# Editing a minibinder against arsenite methyltransferase

The target is arsenite methyltransferase: MEHPQRFQHAGHSTQSLLDAKTVLKTIGLKAGDVFLDAGSGSGYLSLAASEIVGEKGKVYAVDIDEPSIDILKKEISDRKIKNIESIVADMTDKTPLATHSIDICLMANVLHGFVENQETTGVMIEITRVLKFGGTLAIVEFKKTRDIPGPPLNVKLSPQQVAAVITPYRYRKEQVVEVGPYHYVSLFIKK

Our starting binder: MDESEELDDAALLIYDALKNDEDGDFKISEEEFIDLFESGEKARKEGGDDFDPEDWFLKYIKKHNITIENKPMLRRMLRAFLRVMKRFRRRRR

A model of the two together, with the target as the first chain:
């Protein structure tokens, strides 16, 4: 019997393949920033971001998967972290986040799922709403090459395909930086 | 933010995205595009649970003589319209 596959980009898979500090340095995250981890999973990148933004900054960890957010909530409680807010929400719809409140939004290993599911209009409307003018949208995706981890090759997104999704929504492409053996980061500024 | 301003902002964002990704004859003005979304939202509120957004969209296009010969573009417009109507439906109190 064949199981239907549900593509999931929980922080668990990111944790094994991607160095959090390298990603967060590459996207320019700094003390005092308000950071959105869109599709956070269980919060691997959010936990690292909390240390960088510090007590004057804020992390929002948003994921549709309640079990993943529950894991993160336990970790937040266990570590007594005070600057992460975890939210169960669908990023393709309006979230509880305030308009123009986010300095840096990260989508790590989630955009290809939104593209495959034809959900990019919803997620781009919401991210653009919450991101400040001049704010950064950072996309982490698997390199579009054979024989490396990630989704099937035809689901993987090249940097050009990522730009084609993002820039029509009034974003300026900044740069593409390779991170580790399997990923790249594409950076965009909201105009 | 006023709910009406959010609707117009979403419509303009979609308009720019479709126009920047245009493969063919995208002849709808910004004003007509905003009117499509504003009129659709008004019809949704008036029709409640009986509102059929796809049927309404197609009738609007015909009534206003909006010519979209590029069927993939028409489908993208329809999909974006349906997404916005769903987004504002959930704001009921």
């Amino acid at each position: 019997m064949e199981h239907p596959q549900r593509f999931q980009h929980a922080g668990h898979s990111t944790q094994s393949l991607l160095d959090a500090k390298t990603v967060l340095k590459t996207i320019g995250l700094k003390a005092g920033d308000v950071f959105l981890d869109a599709g956070s999973g269980s919060g691997y990148l959010s936990l690292a971001a909390s240390e960088i933004v510090g007590e004057k900054g804020k992390v929002y960890a948003v994921d549709i998967d309640e079990p993943s957010i529950d894991i993160l909530k336990k970790e937040i409680s266990d570590r007594k972290i005070k600057n992460i807010e975890s939210i169960v929400a669908d990023m393709t719809d309006k979230t509880p986040l305030a308009t123009h409140s986010i300095d840096i939004c990260l989508m790590a290993n989630v955009l290809h799922g939104f593209v495959e599911n034809q959900e990019t209009t919803g997620v781009m409307i919401e991210i653009t709403r919450v991101l400040k003018f001049g704010g950064t949208l950072a996309i982490v995706e698997f390199k579009k090459t054979r024989d490396i981890p990630g989704p099937p090759l035809n689901v993987k997104l090249s940097p050009q395909q990522v730009a084609a999704v993002i820039t029509p929504y009034r974003y300026r492409k900044e740069q593409v930086v390779e991170v580790g053996p399997y990923h790249y980061v594409s950076l965009f500024i909201k105009k | 933010m006023d709910e009406s301003e959010e609707l117009d902002d979403a419509a303009l964002l979609i308009y720019d995205a479709l126009k920047n990704d245009e493969d063919g004859d995208f002849k709808i003005s910004e004003e007509e595009f905003i009117d499509l979304f504003e009129s659709g939202e008004k019809a949704r509120k008036e029709g409640g649970d009986d509102f059929d957004p796809e049927d309404w969209f197609l009738k609007y296009i015909k009534k206003h003589n909006i010519t979209i010969e590029n069927k993939p573009m028409l489908r993208r417009m329809l999909r974006a319209f349906l997404r916005v109507m769903k987004r504002f439906r959930r704001r009921r109190r």

All structures here are computed, and every change in binding reflects how a model rates the predicted interface, with nothing measured.

## Step 1: D21I

We begin in the binder's first helix with D21I, replacing an aspartate that has no steady contact with the target. The variant ranks higher and becomes the current lead. I21 rests against target P168, probably because a hydrocarbon side chain suits the nonpolar proline ring better than a charged one does.

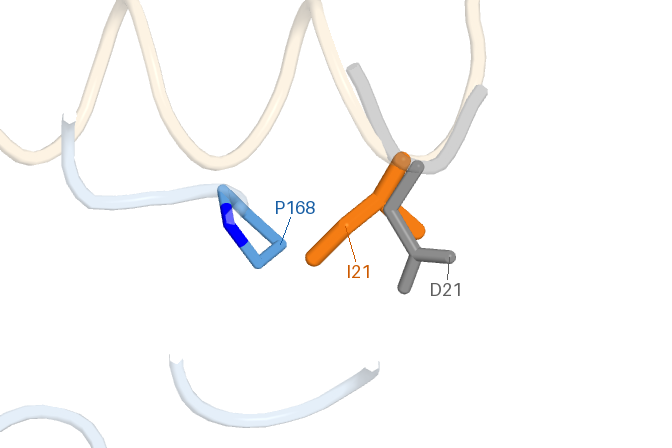
D21I beside target P168, with the old side chain gray, the new one orange and target residues blue. Dashes in these pictures mark polar contacts in a single prediction; the discussion ignores those that don't recur across predictions.

## Step 2: I21L + R83N

I21L alters that proline contact. In the fourth helix, R83N removes an arginine that hydrogen-bonds to the target's T92 backbone, forms a salt bridge with D93 and touches G122.

The ranking holds about level, so we keep the current lead. L21 only grazes target A164 and P168, while N83 hydrogen-bonds to the G122 backbone. A loss and a gain may be cancelling.

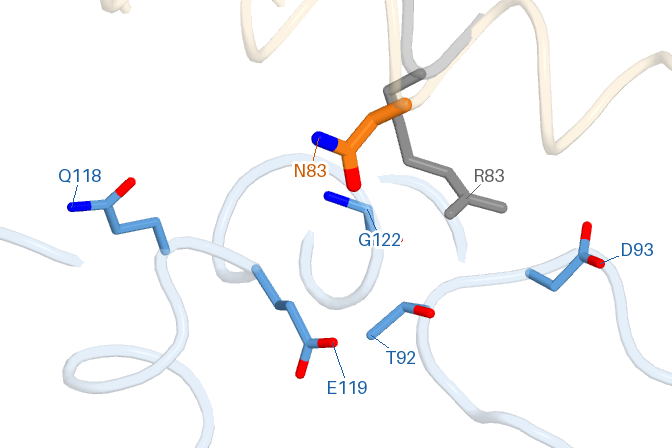
R83N with target T92, D93, Q118, E119 and G122.

## Step 3: L13E

Now consider L13E, in the first helix, where leucine nestles against target I125, T128, Y169 and R170. This is a far poorer predicted binder, and the model cannot place it reliably. Burying a carboxylate in this largely nonpolar patch is likely costly, even with R170 nearby.

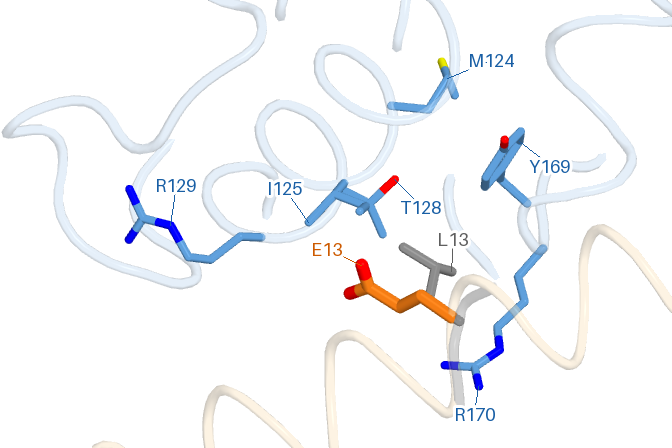
L13E overlaid on the earlier pose, with target I125, T128, Y169 and R170.

## Step 4: L12F + A80F

Binder L12 makes a backbone hydrogen bond to target R170, and A80, in the fourth helix, brushes target T121. With both changed to phenylalanine, the design ranks far lower and its placement is uncertain. The rings may crowd the interface or the binder's own fold, though we cannot say which edit matters.

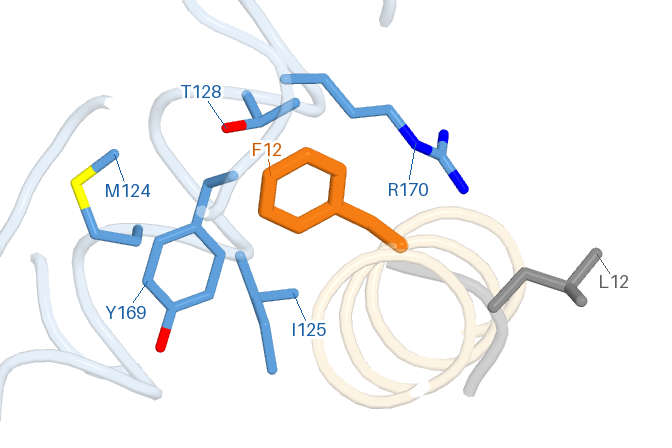
L12F overlaid on the earlier pose, with target M124, I125, T128, Y169 and R170.

## Step 5: K86R

K86R exchanges one positive side chain for another at a fourth-helix position with no lasting target contact. The ranking is essentially unchanged, and lysine stays. Arginine finds no regular partner either, which would explain the indifference.

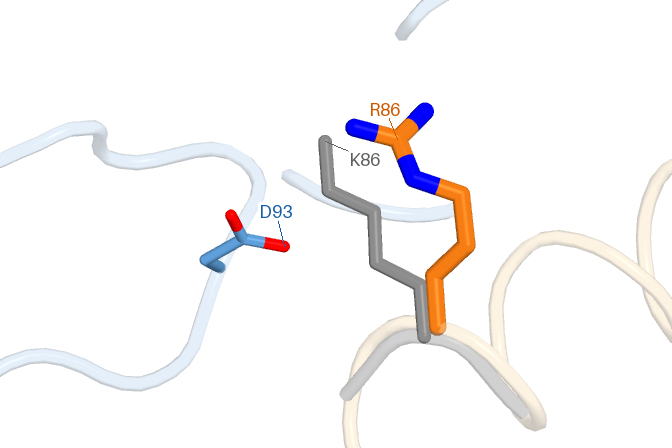
K86R near target D93.

## Step 6: L13V + R87L

L13V shortens the leucine in the nonpolar patch. R87L replaces a fourth-helix arginine that lies against target K94 and I125 and pairs with E126, close to the like-charged R129.

The pair ranks far lower, with no dependable binding arrangement. Valine may underfill the patch and leucine cannot bond to E126; either could be responsible.

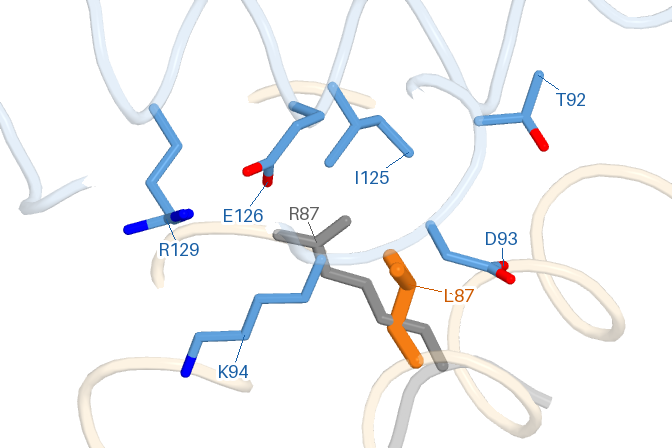
R87L with target D93, K94, I125, E126 and R129.

## Step 7: L12V + L13M

Here we edit neighbors: L12, whose backbone bonds to target R170, and L13, which meets I125, T128, Y169 and R170. The result is a much poorer predicted binder that the model cannot position with confidence. Both replacements are hydrophobic, so shape may matter here, or valine's weaker preference for helices.

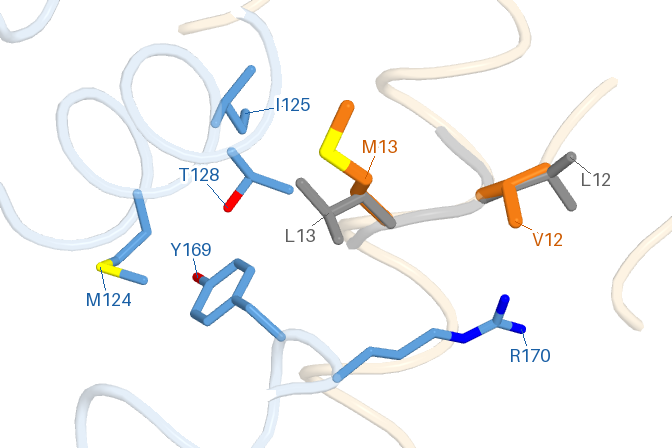
L13M and L12V with target I125, T128, Y169 and R170.

## Step 8: L13W + I14R

L13W puts a large ring in the same patch, and I14R replaces an isoleucine lying against target T121 and I125. Together they rank far lower and leave the docking unresolved. Excess bulk and a charge against a nonpolar surface are both plausible causes.

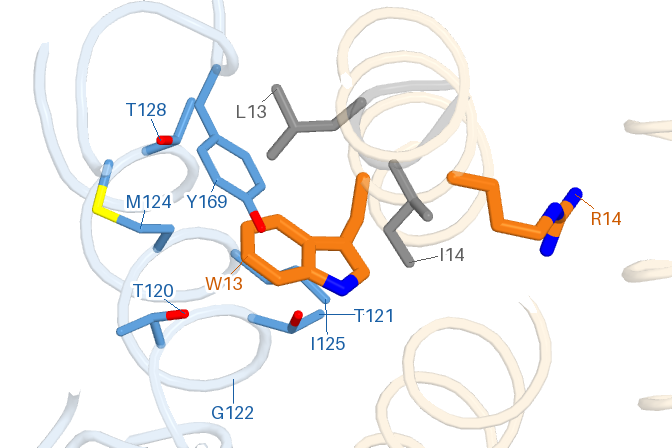
L13W and I14R overlaid on the earlier pose, with target T121, I125, T128 and Y169.

## Step 9: N20V

Further along the first helix, N20 touches target P168 and hydrogen-bonds to its backbone. What does N20V do? It ranks far lower, without a trustworthy pose. Valine's side chain cannot donate a hydrogen bond, which suggests this position needs more than nonpolar contact.

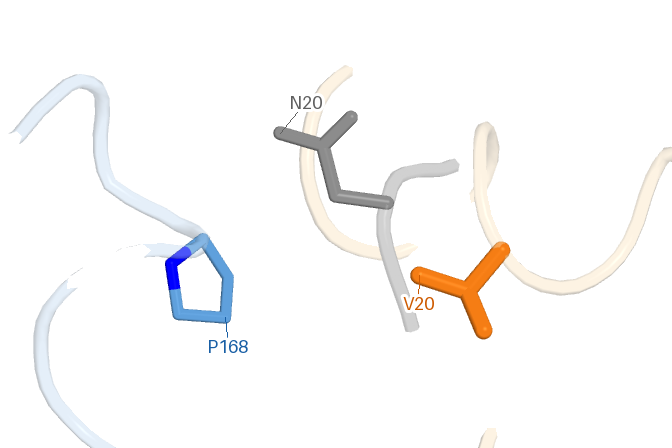
N20V overlaid on the earlier pose, beside target P168.

## Step 10: A10N

A10N enlarges a first-helix alanine that only skims target I125. The variant ranks lower, and the model is unsure where it sits. So light a contact explains little, but a larger side chain may fit badly here.

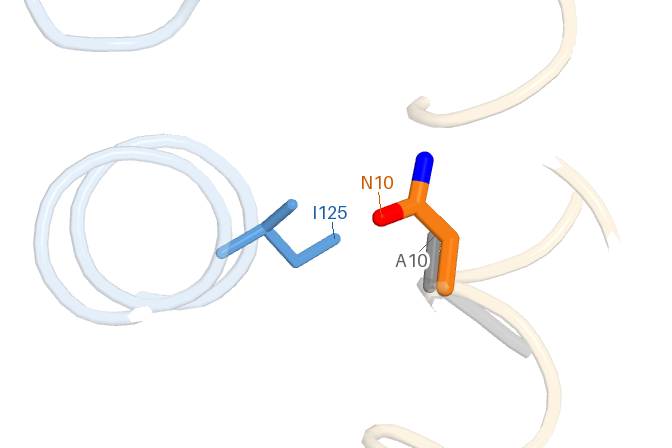
A10N beside target I125.

## Step 11: E6W + R87E

E6W replaces the binder's salt-bridge partner for target K94, while R87E reverses the charge paired with target E126. We get a far poorer predicted binder with no well-defined placement. Neither salt bridge can survive, and E87 may also be repelled by the target's D93 and E126.

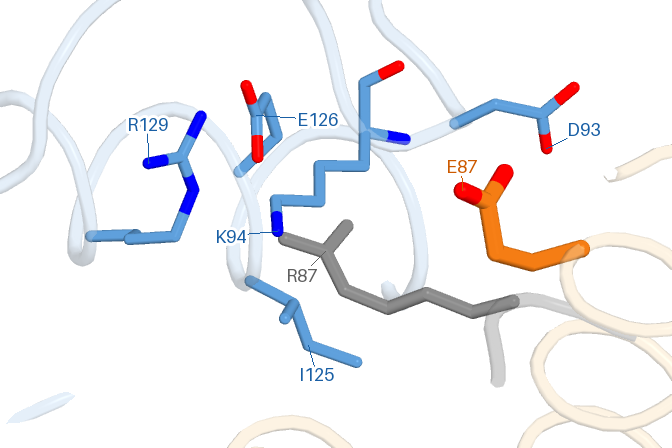
R87E with target D93, K94, I125, E126 and R129.

## Step 12: R83N + R92S

R83N returns, again replacing the arginine that contacts target T92, D93 and G122. Its companion is R92S, in the binder's tail, which has no steady target contact.

This combination ranks higher, and both edits enter the current lead. N83 hydrogen-bonds to the backbones of target Q118 and G122 and touches T121; binder R79 now meets Q118. S92 remains unengaged. A short amide seems well suited to this stretch of backbone, although R83N is never tested alone.

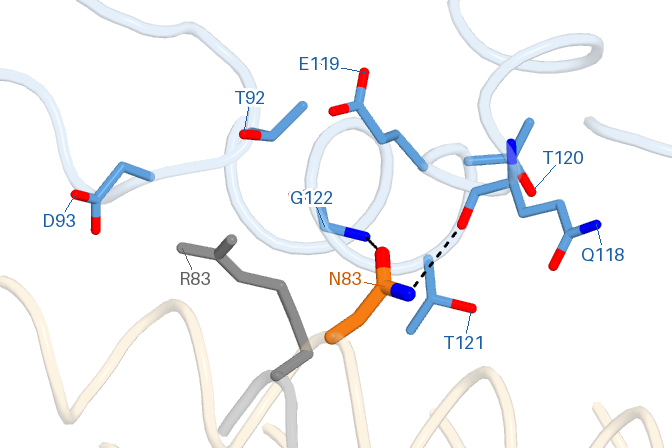
R83N with target T92, D93, Q118, T121 and G122.

## Step 13: E6K + L13M

E6K reverses the charge facing target K94, and L13M replaces the leucine against target I125, T128 and Y169. The design ranks far lower, and no convincing complex emerges. Repulsion between lysines is a likely contributor, but methionine also appeared in step 7 and may share the blame.

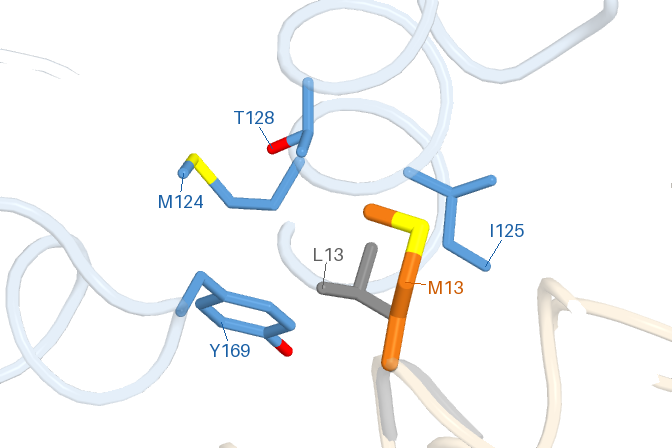
L13M overlaid on the earlier pose, with target M124, I125, T128 and Y169.

## Step 14: R79Y + R87Y

Two fourth-helix arginines become tyrosines. R79 leans on target Q118; R87 touches D93, K94 and I125 and forms its salt bridge with E126, near R129.

The variant is a far better predicted binder, and we carry both edits forward. Y79 keeps the Q118 contact. Y87 spreads across target D93, K94, I125 and E126, hydrogen-bonding to E126, and binder K86 gains a salt bridge with D93. Tyrosine plausibly offers a broad surface and a polar tip without repelling R129, though the two edits share the credit.

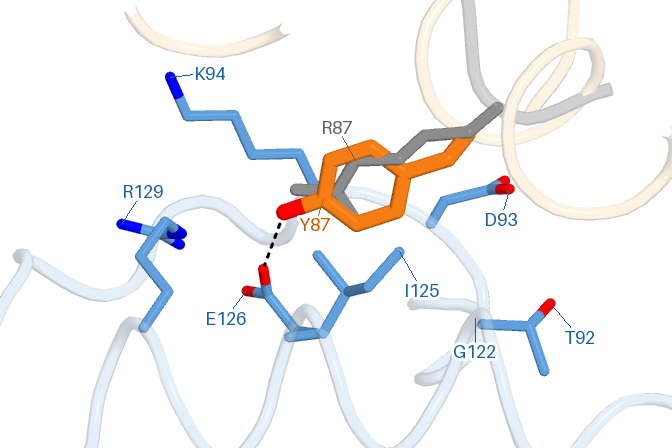
R87Y with target D93, K94, I125, E126 and R129.

## Step 15: Y79V + N83A

Y79V trims the ring against target Q118. N83A removes the amide that bonds to the Q118 and G122 backbones and touches E119 and T121.

Their combination ranks far lower. V79 hardly reaches Q118, and A83 retains only T121. A new salt bridge from binder R90 to target D93 apparently cannot make up for the lost packing and hydrogen bonds.

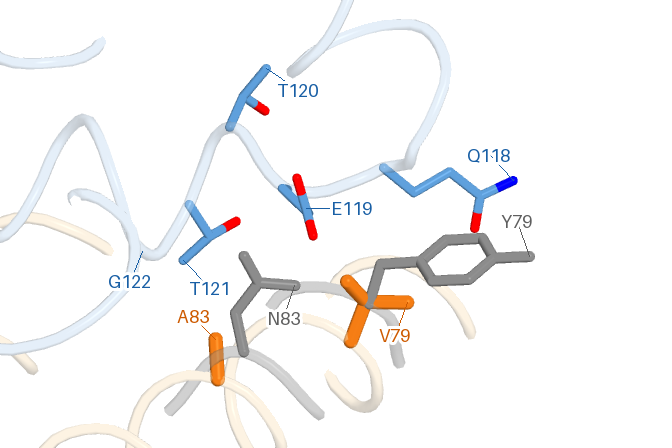
N83A and Y79V with target Q118, E119, T121 and G122.

## Step 16: Y87N

Y87N changes only the tyrosine covering target D93, K94, I125 and E126. This makes a much poorer predicted binder. N87 touches D93 and bonds to the target's T92 backbone but loses the other partners. The tyrosine clearly matters to the prediction, probably through its reach and breadth.

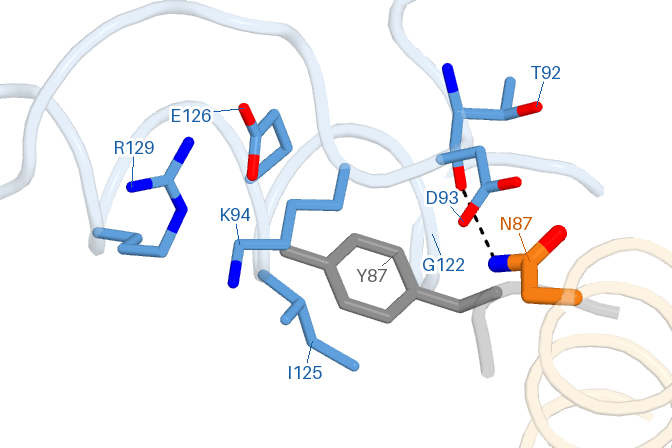
Y87N with target T92, D93, K94, I125 and E126.

## Step 17: A10L + N20D

A10L enlarges the alanine now resting against target I125, and N20D alters the hydrogen-bond donor at target P168. The design ranks far lower, its position on the target in doubt. Leucine may be too bulky, and aspartate, like valine earlier, cannot donate that bond. The effects remain entangled.

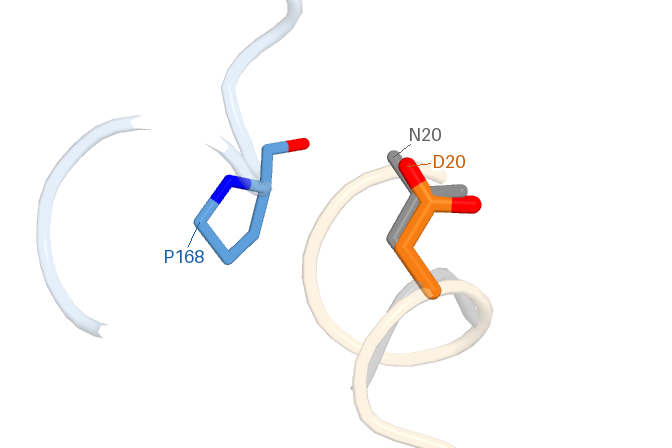
N20D overlaid on the earlier pose, beside target P168.

## Step 18: M73Q + V84F

Both edits lie in the fourth helix, where M73 has no steady target contact and V84 just brushes target I125. The variant ranks higher and takes over as the current lead. Neither new side chain engages the target consistently, so their contacts do not explain the gain. Binder R91 does acquire a salt bridge with target D93, perhaps through a small shift in packing.

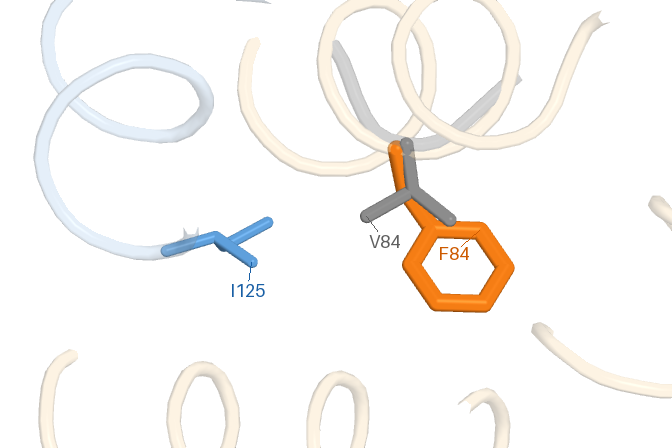
V84F near target I125.

## What the predictions favor

The best design overall carries D21I + M73Q + R79Y + R83N + V84F + R87Y + R92S. It is a far better predicted binder than the start, with a confidently modelled interface.

Its sequence: MDESEELDDAALLIYDALKNIEDGDFKISEEEFIDLFESGEKARKEGGDDFDPEDWFLKYIKKHNITIENKPQLRRMLYAFLNFMKYFRRRSR

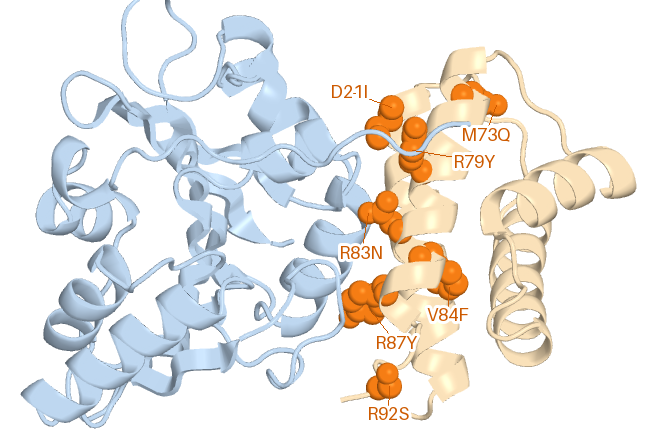
The final complex, with the target pale blue, the binder pale orange and side chains that differ from the start as orange spheres.

On the binder's first helix, the predictions favor nonpolar side chains of moderate size: L13 against target T128, Y169 and R170, I14 against T121 and I125, and I21 against P168. Small alanines sit at 10 and 17. Binder N20 supplies a hydrogen bond to the P168 backbone, while E6 and D16 pair with target K94 and R170.

On the fourth helix, they favor aromatic rings and neutral hydrogen bonding: Y79 against target Q118, N83 at the Q118 and G122 backbones, and Y87 across D93, K94 and I125, bonding to E126 and R129. Positive binder residues K86 and R91 complement the target's acidic D90 and D93.

They argue against a negative charge at binder position 13, a larger residue at 10, losing the donor at 20 and shrinking the ring at 87. With less certainty, because those edits came in pairs, they also discourage other replacements at 12 to 14, removing the acid at 6, placing one at 87, and trimming 79 and 83 together.